# Mutating a nanobody against ribonuclease VapC

The starting design is a nanobody that rests all three CDR loops on a largely helical surface of ribonuclease VapC, from the TACK group of archaea.

Target sequence: MRNWKREVAVLYLDANVFVFAAVNTEDLGDKARSIIRRIQLGEETAVTSALTWDEVFWAVKKHNMELAFEVCEAMMNLPNLEIISADKELALSALRLMRDCHLAPRDALHAATAIACDVDFVVTSDEHFSRVKELKVKGLE

Starting nanobody: QVQLQESGGGLVQAGGSLRLSCAASGSVRLFLSLTWYRQAPGKQREWVATMYRFKPNEYASSVEGRFTLSRDNAKNTVYLQMNSLKPEDTAVYYCNLIYLFNEYWGQGTQVTVSS

Modelled complex:
């Protein structure tokens, strides 16, 4: 039996990973689905914020309301994905990141959550996460 | 769990027509895309046509004007109408579905066009 701590990376998934997987028919969509497939298979594990489903819902709703419900339900049932509560401690950490790294509040909360979870990579198409020294960013492209 | 079943292949003379079907099981109503590929013996798999949910259908230049995608929502089925068939259209035809976060493949249906 393999030791998951030595062989399995922990990823923080940005909302765009789920949105691209659900609605994008181009290379970004293919790459996002590949990442989610590896998580479903247990080859990697993932965390994201409780805030993430809200972002996914609104982004997918622009395409179709019924799809937004289905995608968010699928996200909440995704194996090997843990959804992290957003609390006061994370919000205070986000405020520090906003000042130190010039992040918008939403990005800062995601970054604070990723740091708190000690993830191996943040998977995002947003260049702003590279401003956070504690994080390693892995693009979709 | 989603399963795909292709049907409608067979033997047809050049100039003839066939209609392929790709039926999806389960509650697939809001697929992102359904794509037909084909593969002749000894050749790489070739893109044929894609039906998108949110943009117009697209066709490979080799089949444009001859092949047409359509769907029947009540049967959860996408059709590929193939007209003016040529011997070079001979291949196993596969459907590929993107739904929610996943990609699914059928097992294929043989199309043989005799000269």
């Amino acid at each position: 039996m393999r030791n998951w701590k030595r062989e399995v990376a922990v990823l923080y998934l940005d909302a765009n990973v789920f949105v691209f997987a659900a609605v994008n028919t181009e290379d970004l969509g293919d790459k996002a689905r590949s990442i989610i497939r590896r998580i479903q298979l247990g080859e990697e594990t993932a965390v994201t914020s409780a805030l993430t489903w809200d972002e996914v819902f609104w982004a997918v709703k622009k395409h179709n309301m019924e799809l937004a419900f289905e995608v968010c339900e699928a996200m909440m049932n995704l194996p090997n994905l843990e959804i992290i509560s957003a609390d006061k401690e994370l919000a205070l950490s986000a405020l520090r990141l906003m000042r130190d790294c010039h992040l918008a509040p939403r990005d800062a909360l995601h970054a604070a959550t990723a740091i708190a979870c000690d993830v191996d990579f943040v998977v995002t198409s947003d260049e702003h996460f590279s401003r956070v020294k504690e994080l390693k960013v892995k693009g979709l492209e | 769990q989603v399963q795909l079943q292709e049907s409608g292949g067979g033997l047809v003379q050049a100039g003839g027509s066939l209609r392929l079907s790709c039926a999806a099981s389960g509650s697939v109503r809001l697929f992102l895309s359904l794509t037909w590929y084909r593969q002749a013996p000894g050749k790489q798999r070739e893109w044929v046509a894609t039906m998108y949910r949110f943009k117009p259908n697209e066709y490979a230049s080799s089949v444009e004007g001859r092949f047409t995608l359509s769907r029947d929502n009540a049967k959860n089925t996408v059709y590929l109408q193939m007209n003016s068939l040529k011997p070079e259209d001979t291949a196993v035809y596969y459907c590929n579905l993107i739904y929610l976060f996943n990609e699914y493949w059928g097992q294929g249906t043989q199309v043989t066009v005799s000269s």

Residues are numbered sequentially along each chain, not by an antibody scheme. Nothing here is measured: the structures are modelled, and each change in binding is a computed estimate.

In CDR1, R29 forms salt bridges with target E66 and E70, L30 lies against target E66 and L67, and L32 covers target V23, N24 and T25. In CDR2, Y52 meets target T25, F54 rests on target H63, N64 and L67, and K55 pairs with target E26. In CDR3, I98 leans on target R33 and L100 on target E70 and V71, while Y99 and N102 hydrogen-bond to target E70 and Q40 respectively. Binder F101 sits in a pocket lined by target F18, A21, I36, V71, A74 and M75.

Each design is made from, and compared with, the best one so far, called the template.

## Design 1

What does L30->Y + Y99->N + F101->L do?

Predicted affinity is much lower, and the starting design remains the template. The complex cannot be modelled reliably, so the new contacts are unknown. Shorter side chains could lose Y99's bond to target E70 and underfill F101's pocket, but no mutation can be singled out.

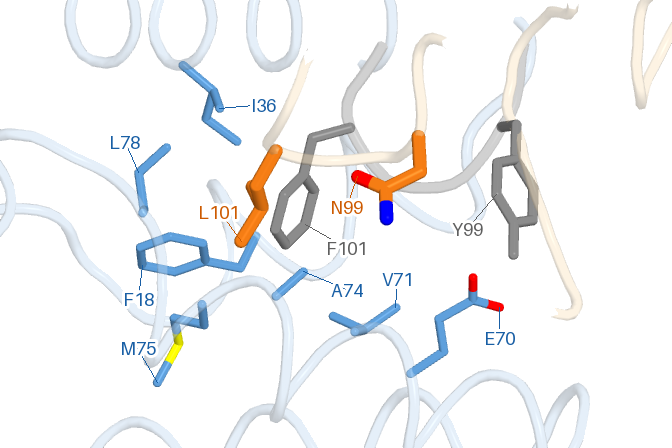
F101->L and Y99->N near target F18, I36 and E70, with old side chains gray, new ones orange and target residues blue. Throughout, dashed lines are the polar contacts of just the one model drawn; some don't hold up in repeat predictions, and the text doesn't count them.

## Design 2

How does L30->N fare?

Predicted affinity is higher, and this design becomes the template. Asparagine gives up leucine's contact with target E66, still touches L67 and adds a hydrogen bond to E70. An amide that donates hydrogen bonds probably suits this acidic patch better than a hydrocarbon does.

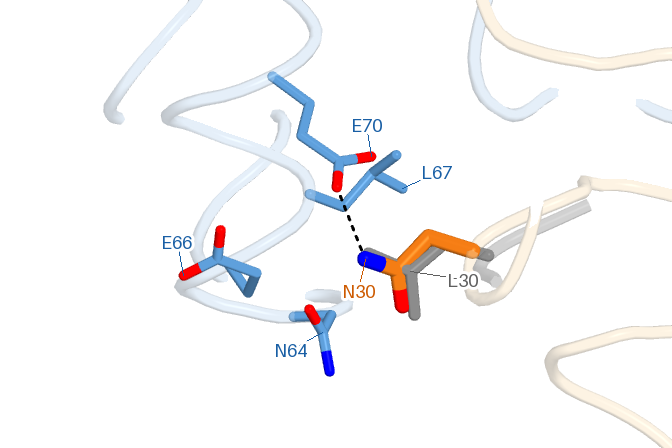
L30->N beside target E66, L67 and E70.

## Design 3

What follows from F101->K?

The result is a much lower predicted affinity. Phenylalanine lies among nonpolar target residues, whereas the lysine variant has no dependable placement. Burying a charge there would mean stripping away its water without supplying a partner, a likely reason for the loss.

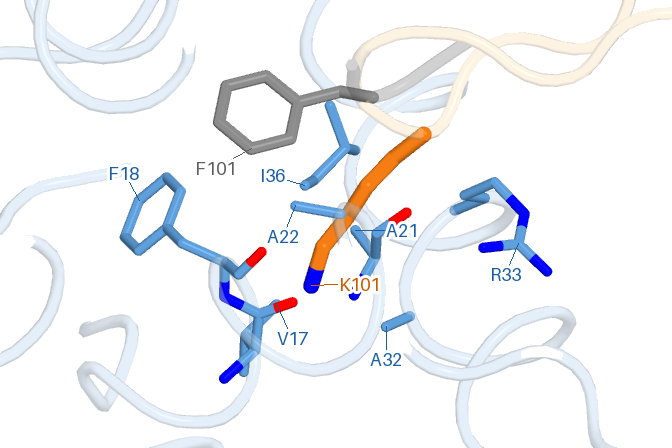
F101->K laid onto the template's pose, near target F18, A21 and I36.

## Design 4

What about F101->I?

Predicted affinity is lower. Isoleucine still reaches target A21, I36 and A74, but loses F18, V71 and M75. Elsewhere, binder L100 gains target A74, while N30 leaves target L67 and Y99 loses its bond to target E70. Hydrophobicity alone seems insufficient: a small, branched side chain cannot span the pocket as the ring does.

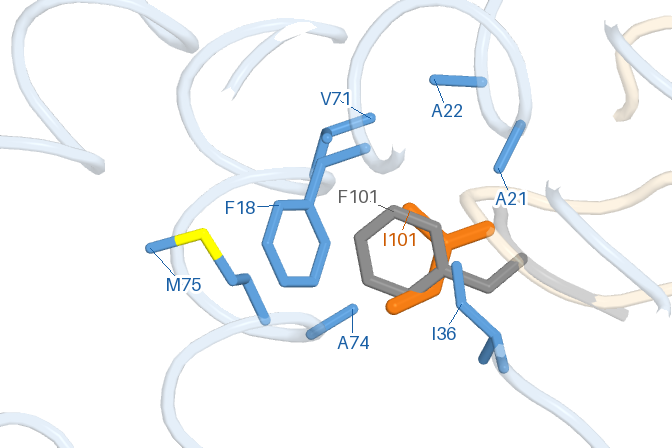
F101->I among target F18, A21, I36, V71, A74 and M75.

## Design 5

How does F101->Y compare with the template?

It has a much lower predicted affinity. Tyrosine keeps phenylalanine's contacts, adds target A22 and L78, and hydrogen-bonds to the backbone of target V71, so the contacts alone do not explain the drop. Burying and accommodating the hydroxyl may cost more than its bond returns.

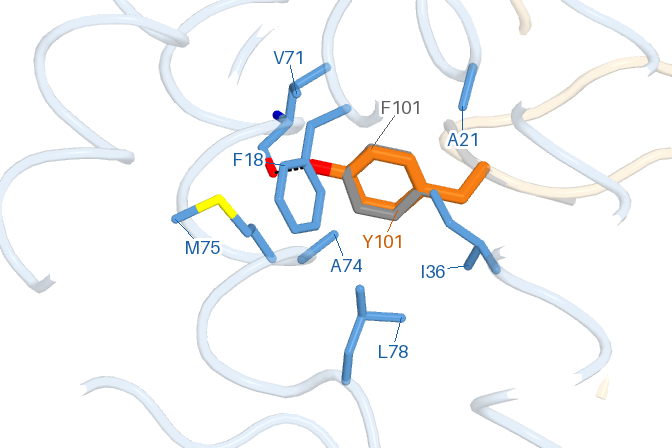
F101->Y with target F18, V71, M75 and L78.

## Design 6

What happens with L32->F + F101->Y + N102->G?

Predicted affinity comes out far lower. In the template, L32 touches target V23 and T25, F101 fills the pocket and N102 bonds to target Q40; the variant yields no trustworthy arrangement. Tyrosine could account for the loss, given design 5, though the other mutations may contribute.

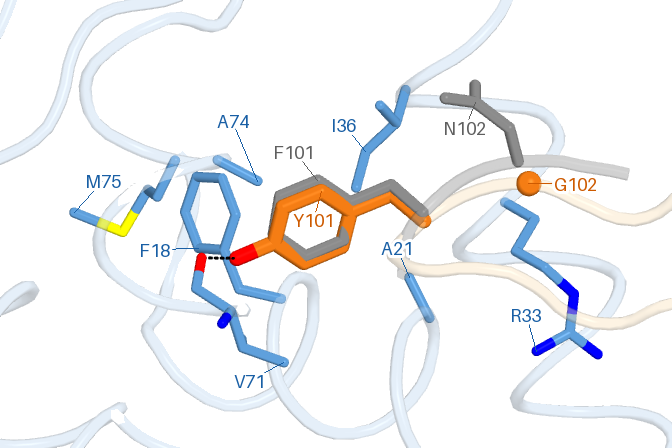
F101->Y and N102->G near target F18, R33, I36 and V71.

## Design 7

What is the effect of N30->S?

It lowers predicted affinity. Serine retains the hydrogen bond to target E70 but no longer touches L67, and a new bond from binder R53 to target N64 does not compensate. Asparagine's longer reach may fit this site better.

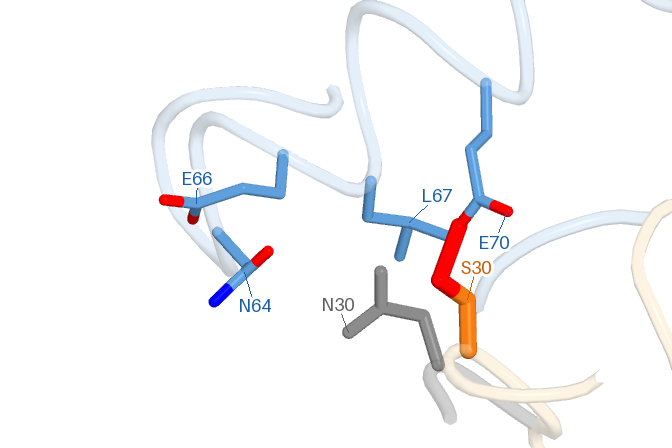
N30->S beside target N64, L67 and E70.

## Design 8

Where does F31->M + R53->L + F54->L lead?

Predicted affinity is higher, so these mutations join N30 in the new template. Binder position 31 makes no steady contact before or after. L53 grazes target N64, as arginine does, and also L67. L54 keeps target H63 but gives up N64 and L67.

Nearby, binder R29 settles against target E70 and regains a salt bridge to it, while N30 trades its contact with target L67 for a backbone hydrogen bond to E70. The benefit may therefore be indirect, through a better-seated CDR1, and cannot be assigned to any one mutation.

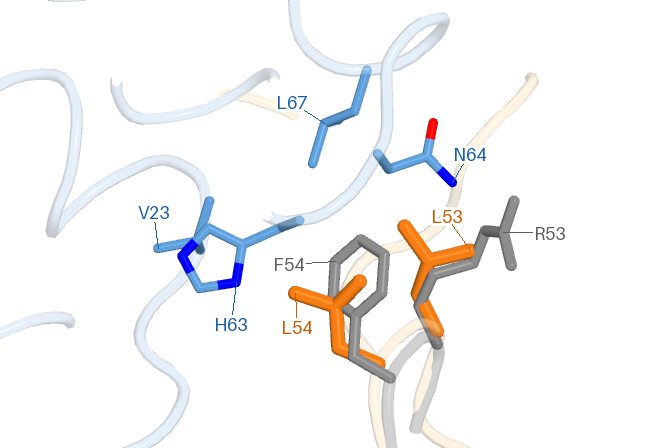
F54->L and R53->L near target V23, H63, N64 and L67.

## Design 9

What comes of L53->F + L100->I + F101->Y?

Predicted affinity is much lower. The nanobody shifts: F53 has no steady contact, and I100 only brushes target E70, V71 and their neighbours, where leucine sits firmly. Y101 bonds to the backbone of target V71 but loses A21. Binder N30 also loses its backbone bond to target E70, and L32 leaves target A22 and T25. Tyrosine is again a suspect, though the shift cannot be traced to it alone.

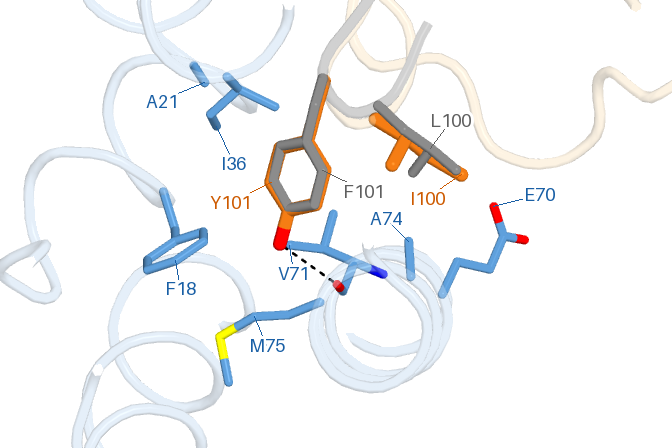
F101->Y and L100->I among target F18, E70, V71 and A74.

## Design 10

How does the template respond to I98->D?

Its predicted affinity becomes far lower. Isoleucine lies against target R33, whereas aspartate hardly reaches it and forms no salt bridge, despite the opposite charge. Binder N30 and L54 gain target L67 and V23 respectively, but R29 and the N30 backbone lose hold of target E70. Nonpolar packing against the arginine seems more useful here than a nearby negative charge.

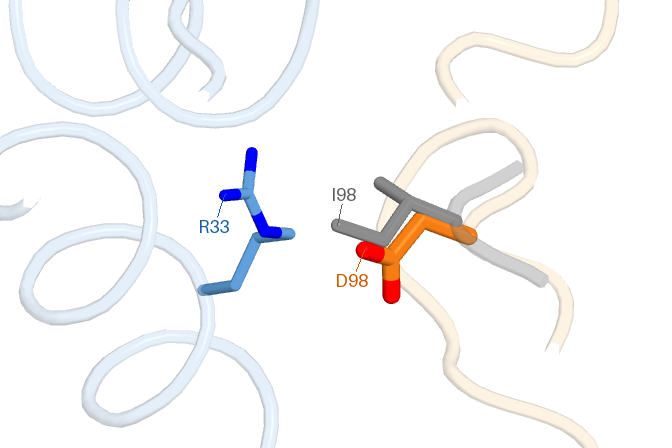
I98->D next to target R33.

## Design 11

What does N30->Q + L32->K + L53->I give?

It gives a much lower predicted affinity, with no reliable model of the complex. A longer amide could disturb N30's bonds to target E70, and lysine brings charge to where L32 meets target A22, V23 and T25. Binder L53 has only glancing contacts to lose. These effects cannot be separated.

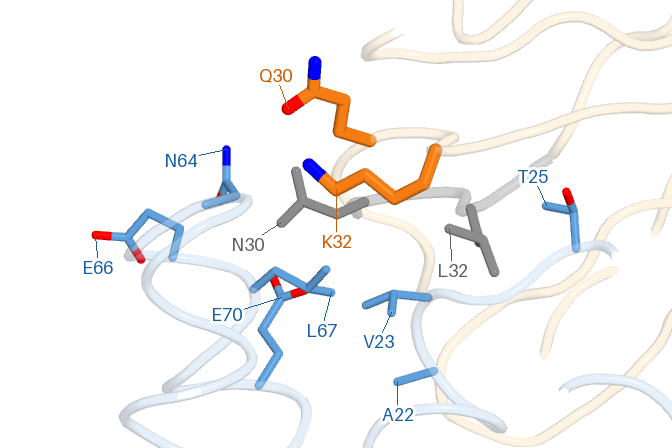
L32->K and N30->Q near target A22, V23, T25 and E70.

## Design 12

What does F101->Y do on the current template?

Predicted affinity is again much lower. Tyrosine keeps the pocket contacts and adds target L78 and the bond to V71's backbone, but binder Y99 and the N30 backbone lose their bonds to target E70. The same outcome on both templates suggests that the pocket accommodates the hydroxyl poorly.

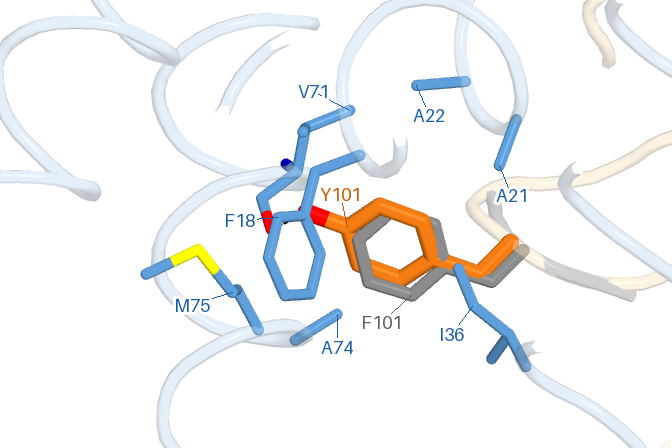
F101->Y among target F18, I36, V71 and M75.

## Design 13

How does L100->E turn out?

Predicted affinity is far lower. Leucine rests on target E70 and V71; glutamate exchanges V71 for A74 and brings its negative charge close to that of E70. Repulsion is the likely cause, and a new contact between binder F101 and target A22 does not offset it.

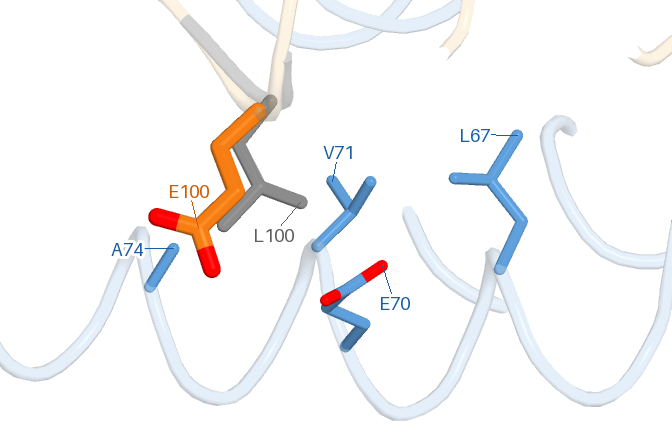
L100->E beside target E70, V71 and A74.

## Design 14

What results from R29->Y?

Predicted affinity is essentially unchanged, and the template stays. Tyrosine still lies against target E70 but lacks arginine's salt bridges to E66 and E70. Those bridges may add little net benefit, as is common where water competes for charged groups.

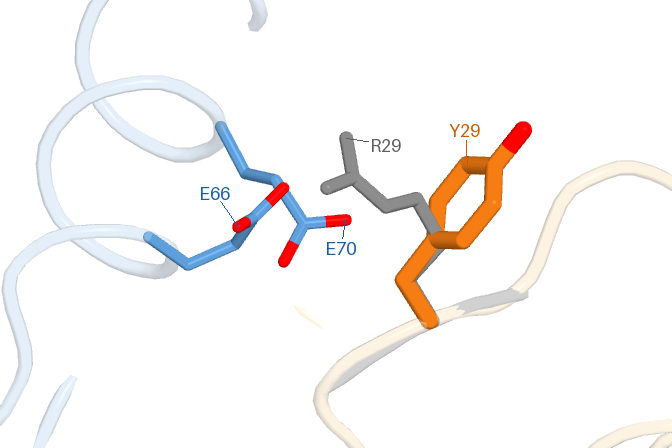
R29->Y beside target E66 and E70.

## Design 15

How does I98->L + Y99->K + F101->Y fare?

Predicted affinity is much lower, and the nanobody cannot be placed with confidence. The mutations alter side chains that meet target R33, E70 and the pocket. Designs 5 and 12 make tyrosine a plausible cause, leaving the other mutations' effects unknown.

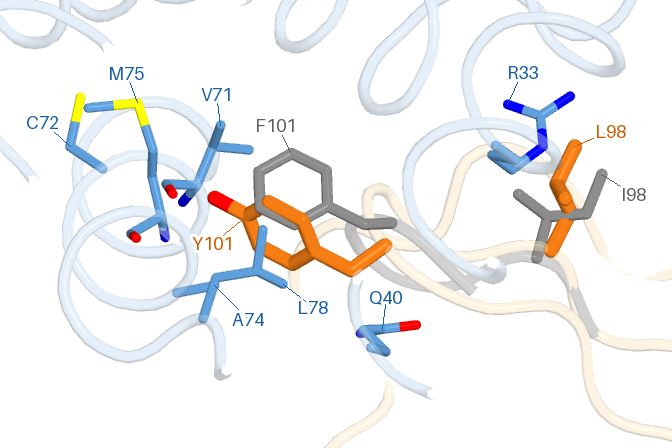
F101->Y and I98->L laid onto the template's pose, near target R33, V71 and M75.

## What this target wants

The best design overall is design 8, carrying L30->N + F31->M + R53->L + F54->L. Its predicted affinity is much higher than the starting design's, and its interface is modelled with moderate confidence.

Final nanobody: QVQLQESGGGLVQAGGSLRLSCAASGSVRNMLSLTWYRQAPGKQREWVATMYLLKPNEYASSVEGRFTLSRDNAKNTVYLQMNSLKPEDTAVYYCNLIYLFNEYWGQGTQVTVSS

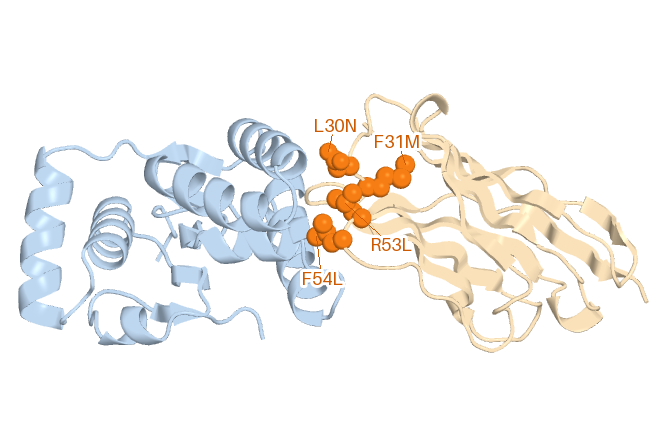
The final complex, with the target pale blue, the binder pale orange and side chains that differ from the start as orange spheres.

The predictions favor phenylalanine at binder position 101, spanning the target's hydrophobic pocket, with nonpolar I98 against target R33 and L100 against target E70 and V71. They also favor hydrogen-bond donors around target E70, especially asparagine at binder position 30, accompanied by Y99. Position 29 accepts arginine or tyrosine, and M31, L53 and L54 are favored as a group. Binder L32, Y52 and N102 complete the interface, though they, like Y99, are never tested alone.

The predictions argue against a charge, a hydroxyl or a smaller branched side chain at 101, against acidic residues at 98 and 100, and against shortening N30 to serine.